# Mutating a minibinder against a Gallaecimonas surface antigen domain-containing protein

The target is a surface antigen domain-containing protein from Gallaecimonas, or possibly one domain of it.

Target sequence: MQPKTMTPQNQAICAQSLALTKALQRLASQGVQILAAETGNTRPVITVLRPGKKLACEAVSVSCRANGRLTNKKVARYGGCLVQWQEERA

Starting binder sequence: SEQEERIFVIILTSLIKGMLKRGYSISEIKEIFEEILKFFKKEGVSPETIEEYREAFRKLIKILEKIQN

This is the structural model for those sequences.
């Protein structure tokens, strides 16, 4: 039982964890409601309920297929992370 | 704060899920978590934030151990 804790994979986990921590603390201090976060291949992805004005202005629209359903979401860069949310239709 | 506690649970849930998906055991996840906190200390993360992570991890790992034995 001797895991290799500092493999390249584990180093990426550490780096993405730090980026997530910083971004989420900043978003939370701005009153943004965080729904989920996940590590990605290149950068972490944060899912929020509703972005602030600035983040909304920088967003791009992305259509995704999930579980056989086509969804539309907005994605914006934020620090070393991506922030995404569902676009409200009302 | 409640929002800050939720952030750490959200982050740790994602990290633990990713490690389980990669085939790490709970024991290995605990070891990697300690390396993450060592890295955070090295990078200047506040002791308050580190303690928040420890508290959140403790709660999540208890739940996980009950489910998996």
């Amino acid at each position: 039982m001797q895991p290799k804790t500092m493999t390249p994979q584990n180093q990426a986990i550490c780096a993405q964890s730090l980026a997530l921590t910083k971004a989420l603390q900043r978003l939370a201090s701005q009153g943004v409601q965080i729904l989920a976060a996940e590590t990605g291949n290149t950068r972490p992805v944060i899912t929020v309920l509703r972005p602030g004005k600035k983040l909304a202005c920088e967003a791009v629209s992305v259509s995704c297929r999930a579980n056989g359903r086509l969804t539309n979401k907005k994605v914006a860069r934020y620090g070393g992370c991506l922030v995404q949310w569902q676009e409200e239709r009302a | 704060s409640e929002q800050e506690e939720r952030i750490f649970v959200i982050i740790l849930t994602s990290l633990i899920k990713g490690m389980l998906k990669r085939g790490y055991s709970i024991s290995e996840i605990k070891e990697i978590f300690e390396e993450i906190l060592k890295f955070f200390k090295k990078e200047g993360v506040s002791p308050e934030t580190i303690e928040e992570y420890r508290e959140a991890f403790r709660k999540l790992i208890k739940i996980l151990e009950k489910i998996q034995n």

All structures and effects on binding described here are computed predictions, not measurements.

## Ile36 to Leu

What happens when Ile36, in the binder's second helix, becomes its isomer Leu?

Result: Predicted affinity decreases sharply. Ile36 rests against target Cys14, whereas the mutant cannot be placed on the target with confidence. Moving the side chain's branch point may spoil the fit, but there are no reliable contacts to confirm this.

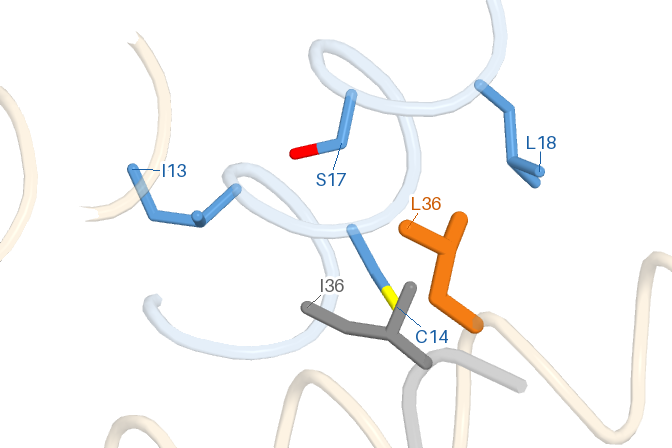
Ile36 to Leu, with the old side chain gray, the new one orange, and target Ile13, Cys14, Ser17 and Leu18 blue. Throughout, dashed lines are the polar contacts of just the one model drawn; the description keeps to bonds found in a majority of the models.

## Ser14 to Ala

How does the binder fare without the hydroxyl of Ser14, in its first helix?

Result: The mutation is expected to help, and this mutant becomes the best design so far. Ser14 hydrogen-bonds to the backbone of target Ala37 and Thr39, while Ala nestles against Ala37 and Glu38. A small nonpolar group seems to suit this target strand better, perhaps because it sheds water more easily.

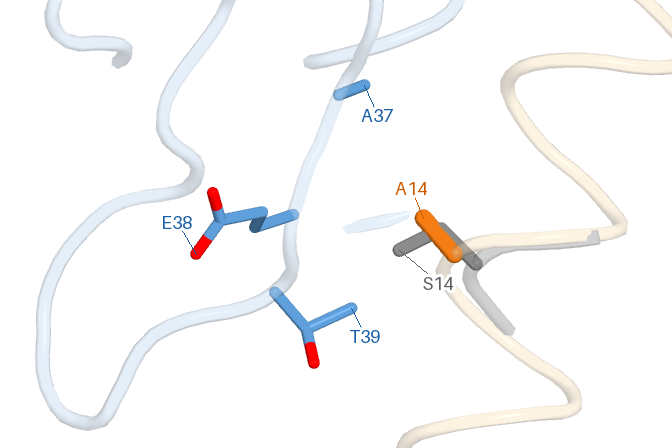
Ser14 to Ala, beside target Ala37, Glu38 and Thr39.

## Ile11 to Leu

With Ala14 in place, what does Leu do at position 11 of the first helix?

Result: The mutant scores below the best design so far. Ile11 touches Leu20, Thr21 and Leu24 on the target helix, and Leu keeps only the leucines. Binder Tyr53 also loses its hydrogen bond to target Thr21. New hydrogen bonds elsewhere, to target Thr39 and Asn10, apparently do not compensate.

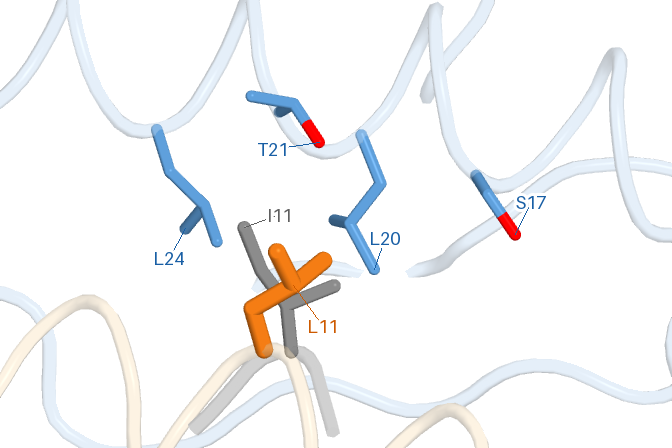
Ile11 to Leu, with target Ser17, Leu20, Thr21 and Leu24.

## Ala14 to Val

What if the binder's Ala14 grows into Val?

Result: The modelled interaction gets much weaker, so Ala stays. Contact shifts from target Ala37 and Glu38 to Glu38 and Thr39, and binder Ile10 loses touch with target Ala36. The branched side chain is probably too bulky for the helix to lie close to the strand.

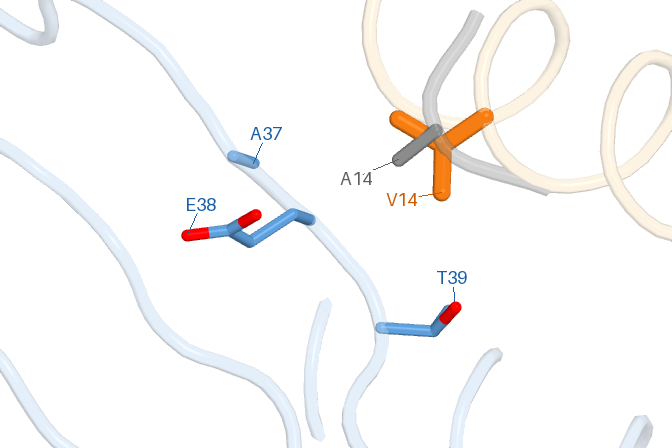
Ala14 to Val, beside target Ala37, Glu38 and Thr39.

## Ile10 to Glu

What is the effect of an acidic side chain at position 10 of the first helix?

Result: It is predicted to be very harmful. Ile10 covers target Ile34, Ala36 and Ala37, but Glu only grazes the alanines. A carboxylate likely suits this nonpolar patch poorly, since burying a charge is costly.

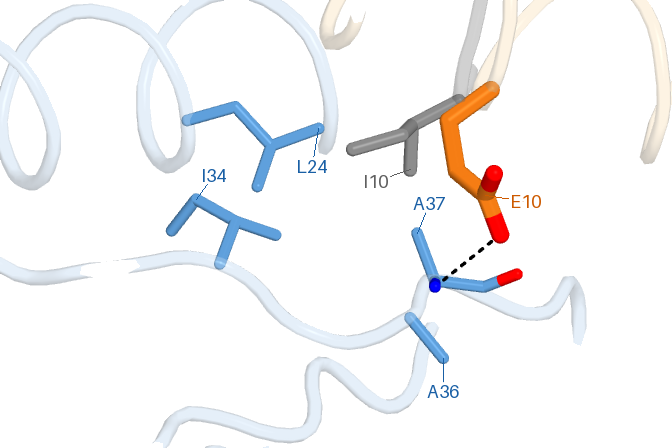
Ile10 to Glu, with target Leu24, Ile34, Ala36 and Ala37.

## Glu35 to Asp

Does the length of the acid at position 35, in the second helix, matter?

Result: Predicted affinity is about the same, and Glu is kept. Glu35 only brushes target Cys14, while Asp lies against target Met6. Neither contact appears to offer an advantage over the other.

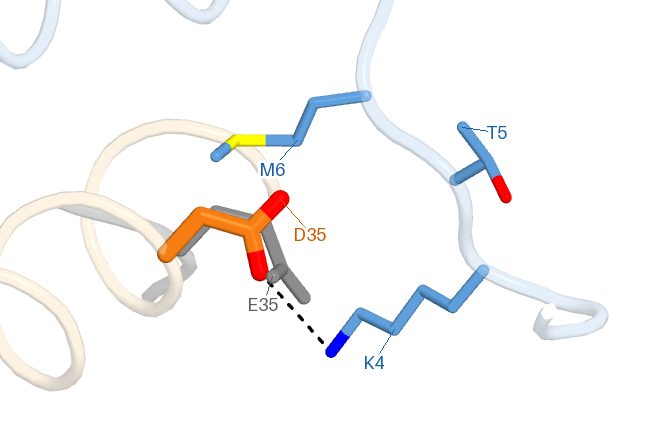
Glu35 to Asp, near target Lys4, Thr5 and Met6.

## Ile36 to Ala

What comes of trimming the binder's Ile36 to Ala?

Result: The mutation is expected to hurt. In the best design so far, Ile36 spans target Ile13, Cys14 and Ser17, whereas Ala scarcely reaches Cys14. Lost packing is a plausible cause. Yet Leu fares worse in its own comparison despite matching Ile in size, so shape probably matters too.

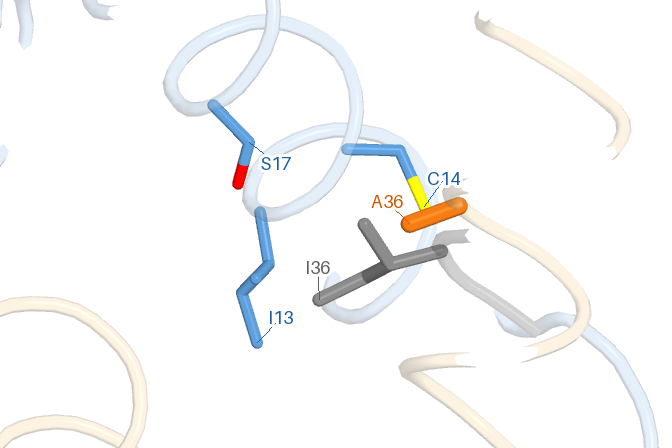
Ile36 to Ala, with target Ile13, Cys14 and Ser17.

## Tyr53 to Ile

How does Ile compare with Tyr at position 53, in the binder's third helix?

Result: Predicted affinity decreases. Tyr53 both leans on target Thr21 and hydrogen-bonds to it, while Ile makes no lasting contact with the target. The shorter side chain presumably lacks the reach, and it has no hydroxyl to offer.

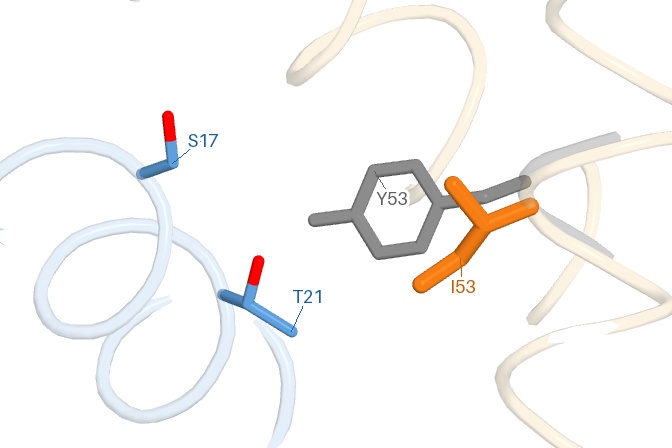
Tyr53 to Ile, near target Ser17 and Thr21.

## Ile10 to Ala

What if binder position 10 stays nonpolar but becomes small?

Result: This mutant scores far below the best design so far. Of the contacts with target Ile34, Ala36 and Ala37, only a faint one with Ala37 remains. Together with the Glu mutant, this suggests that the patch needs nonpolar bulk, and that avoiding charge is not enough.

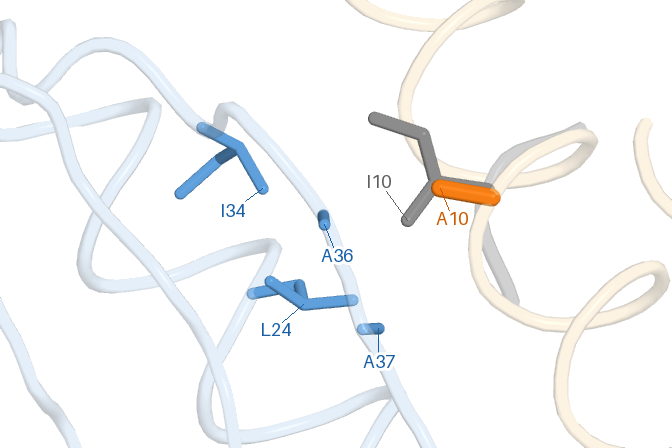
Ile10 to Ala, with target Leu24, Ile34, Ala36 and Ala37.

## Arg22 to Trp

What does a large aromatic ring do in place of Arg22, late in the first helix?

Result: The modelled interaction hardly changes, and Arg stays. Arg22 has no consistent partner on the target, while Trp settles against target Gln9. Covering this polar residue seems to bring little benefit.

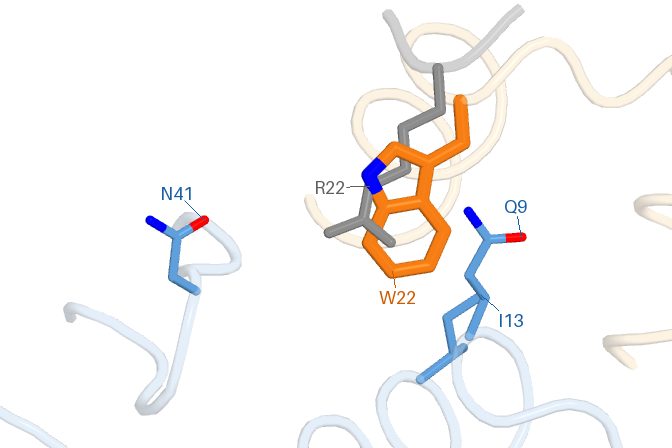
Arg22 to Trp, near target Gln9, Ile13 and Asn41.

## Thr49 to Ser

What happens when Thr49, in the third helix, keeps its hydroxyl but drops its methyl group?

Result: The mutation is predicted to be harmful. The hydrogen bond from Thr49 to target Gln25 gives way to a marginal contact, and binder Ile7 loses touch with Gln25 as well. The methyl group may help hold the hydroxyl in position.

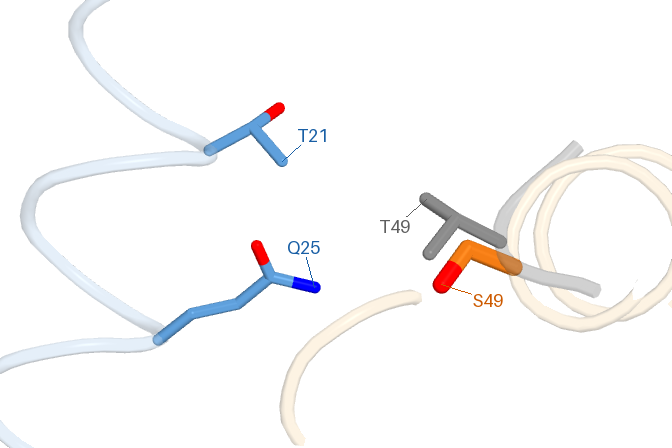
Thr49 to Ser, with target Thr21 and Gln25.

## Gln3 to Met

How does Met compare with Gln at position 3, early in the first helix?

Result: The mutant scores about level with the best design so far and is not carried forward. Gln3 hydrogen-bonds to the backbone of target Val32, whereas Met finds no stable contact. Binder Ile7 meanwhile trades target Gln25 for Ala28. The hydrogen bond appears dispensable.

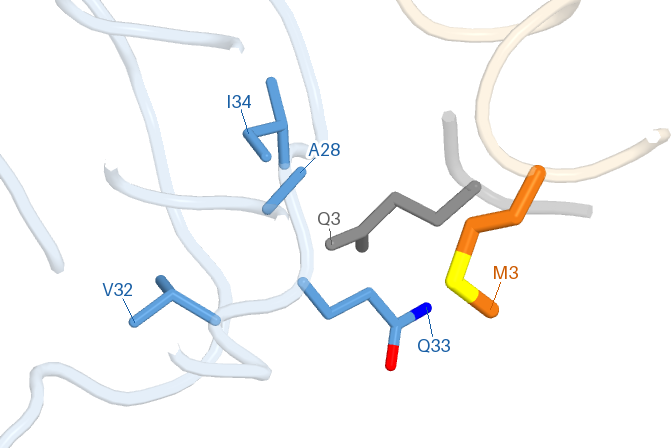
Gln3 to Met, near target Ala28, Val32, Gln33 and Ile34.

## Ile11 to Val

What follows from shortening the binder's Ile11 to Val?

Result: The mutation is predicted to be harmless but no improvement, so Ile remains. Val keeps the contact with target Leu20 and gives up Thr21 and Leu24. Losing the Thr21 contact at this position is therefore unlikely to explain the Leu mutant by itself. What may count is branching next to the backbone, which Ile and Val share and Leu lacks.

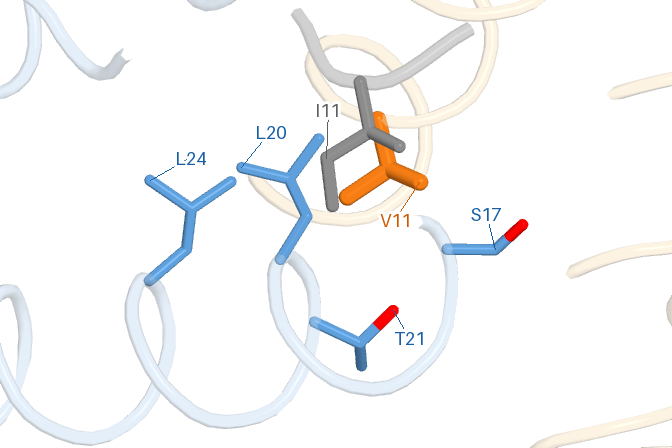
Ile11 to Val, with target Ser17, Leu20, Thr21 and Leu24.

## Phe40 to Leu

What if Leu replaces the aromatic Phe40 in the second helix?

Result: Predicted affinity increases, and this mutant, which also carries Ala14, becomes the best design so far. Phe40 touches target Ser17 and Leu18, while Leu touches only Leu18. Packing is also lost between binder Ile32 and target Ile13, and between binder Tyr53 and target Thr21. These losses do not explain the gain, though a smaller side chain might fit more easily against the target helix.

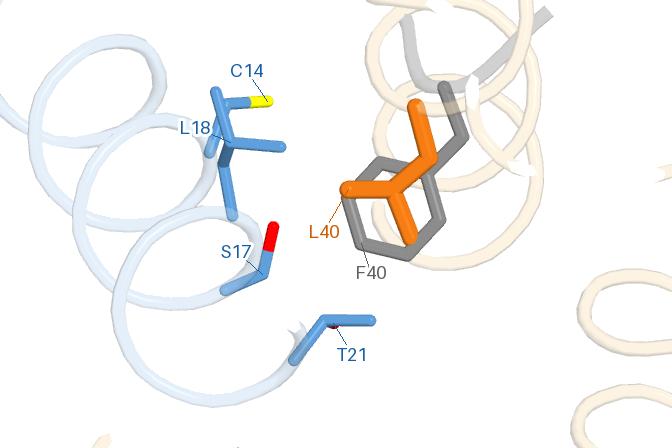
Phe40 to Leu, with target Cys14, Ser17, Leu18 and Thr21.

## Leu15 to Arg

With Ala14 and Leu40 in place, what does Arg do at position 15 of the first helix?

Result: It is expected to hurt greatly. Leu15 sits against target Ser17, and with Arg no reliable arrangement of the complex emerges. A long, charged side chain might disrupt the interface or the binder's own core, but the cause is uncertain.

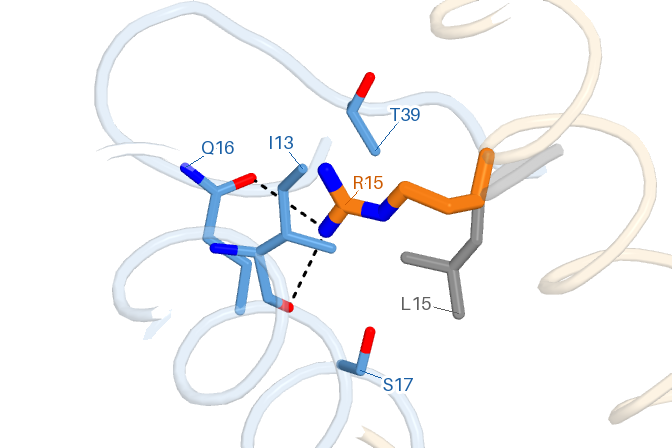
Leu15 to Arg, near target Ile13, Gln16, Ser17 and Thr39.

## Tyr24 to Lys

How does Lys fare in place of Tyr24, in the loop after the binder's first helix?

Result: Predicted affinity is essentially unchanged, and Tyr is kept. Tyr24 hydrogen-bonds to target Asn10, and Lys bonds to neighbouring Gln9 instead. One polar contact may simply stand in for the other.

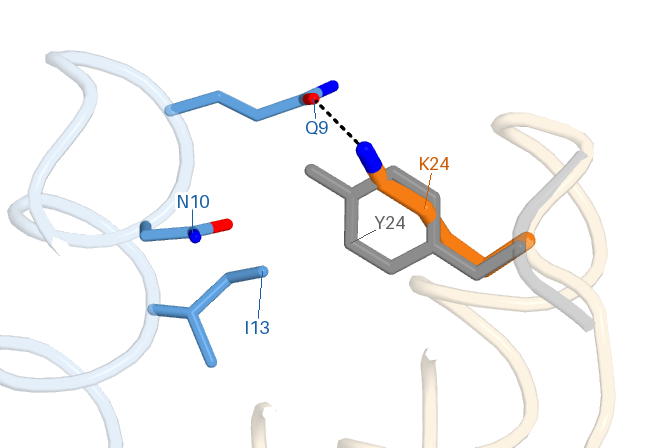
Tyr24 to Lys, with target Gln9, Asn10 and Ile13.

## Gln68 to Met

What happens when Gln68, at the end of the third helix, becomes Met?

Result: The modelled interaction is about as strong as before, and Gln stays. Neither side chain makes a persistent contact with the target, which probably explains the lack of effect.

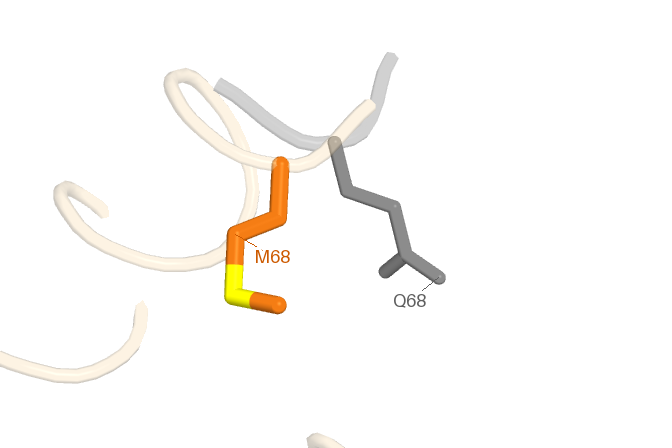
Gln68 to Met, with no target residue close enough to be drawn.

## The best design overall

The best design carries two mutations, Ser14 to Ala and Phe40 to Leu. It scores far above the starting design, and its interface is predicted with confidence.

Final binder sequence: SEQEERIFVIILTALIKGMLKRGYSISEIKEIFEEILKFLKKEGVSPETIEEYREAFRKLIKILEKIQN

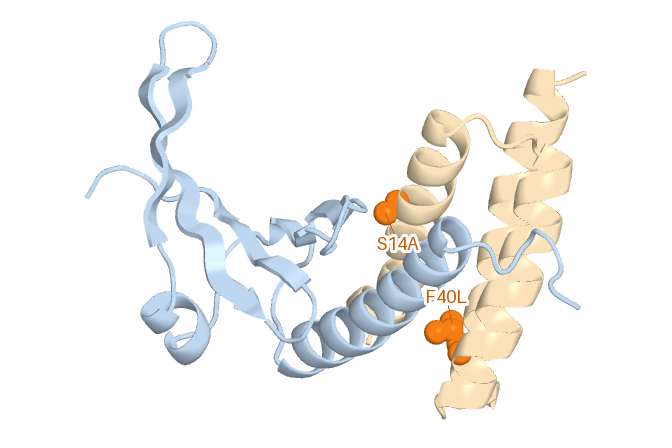
The whole final complex, with the target pale blue, the binder pale orange, and the mutated side chains Ala14 and Leu40 as orange spheres.

## What does this target want from a binder?

Along the target's stretch from Ile34 to Glu38, the predictions favor a bulky nonpolar side chain at binder position 10 and a very small one at position 14. Ile and Ala are the best of those tried.

Against the target helix, they favor aliphatic side chains of particular shapes: Ile or Val at binder position 11 by target Leu20, Leu at 15 by Ser17, Ile at 36 by Ile13, and Leu over Phe at 40 by Leu18. They also favor keeping binder Thr49 and Tyr53, which hydrogen-bond to target Gln25 and Thr21 respectively. Binder positions 3, 22, 24, 35 and 68 each tolerate the one mutation tried.

The largest predicted losses, and so the first things to avoid in the binder, come from Glu or Ala at 10, Val at 14, Arg at 15 and Leu at 36. Leu at 11, Ala at 36, Ser at 49 and Ile at 53 are also expected to hurt. Overall, the predictions seem to favor a well-fitting shape over simply adding contacts.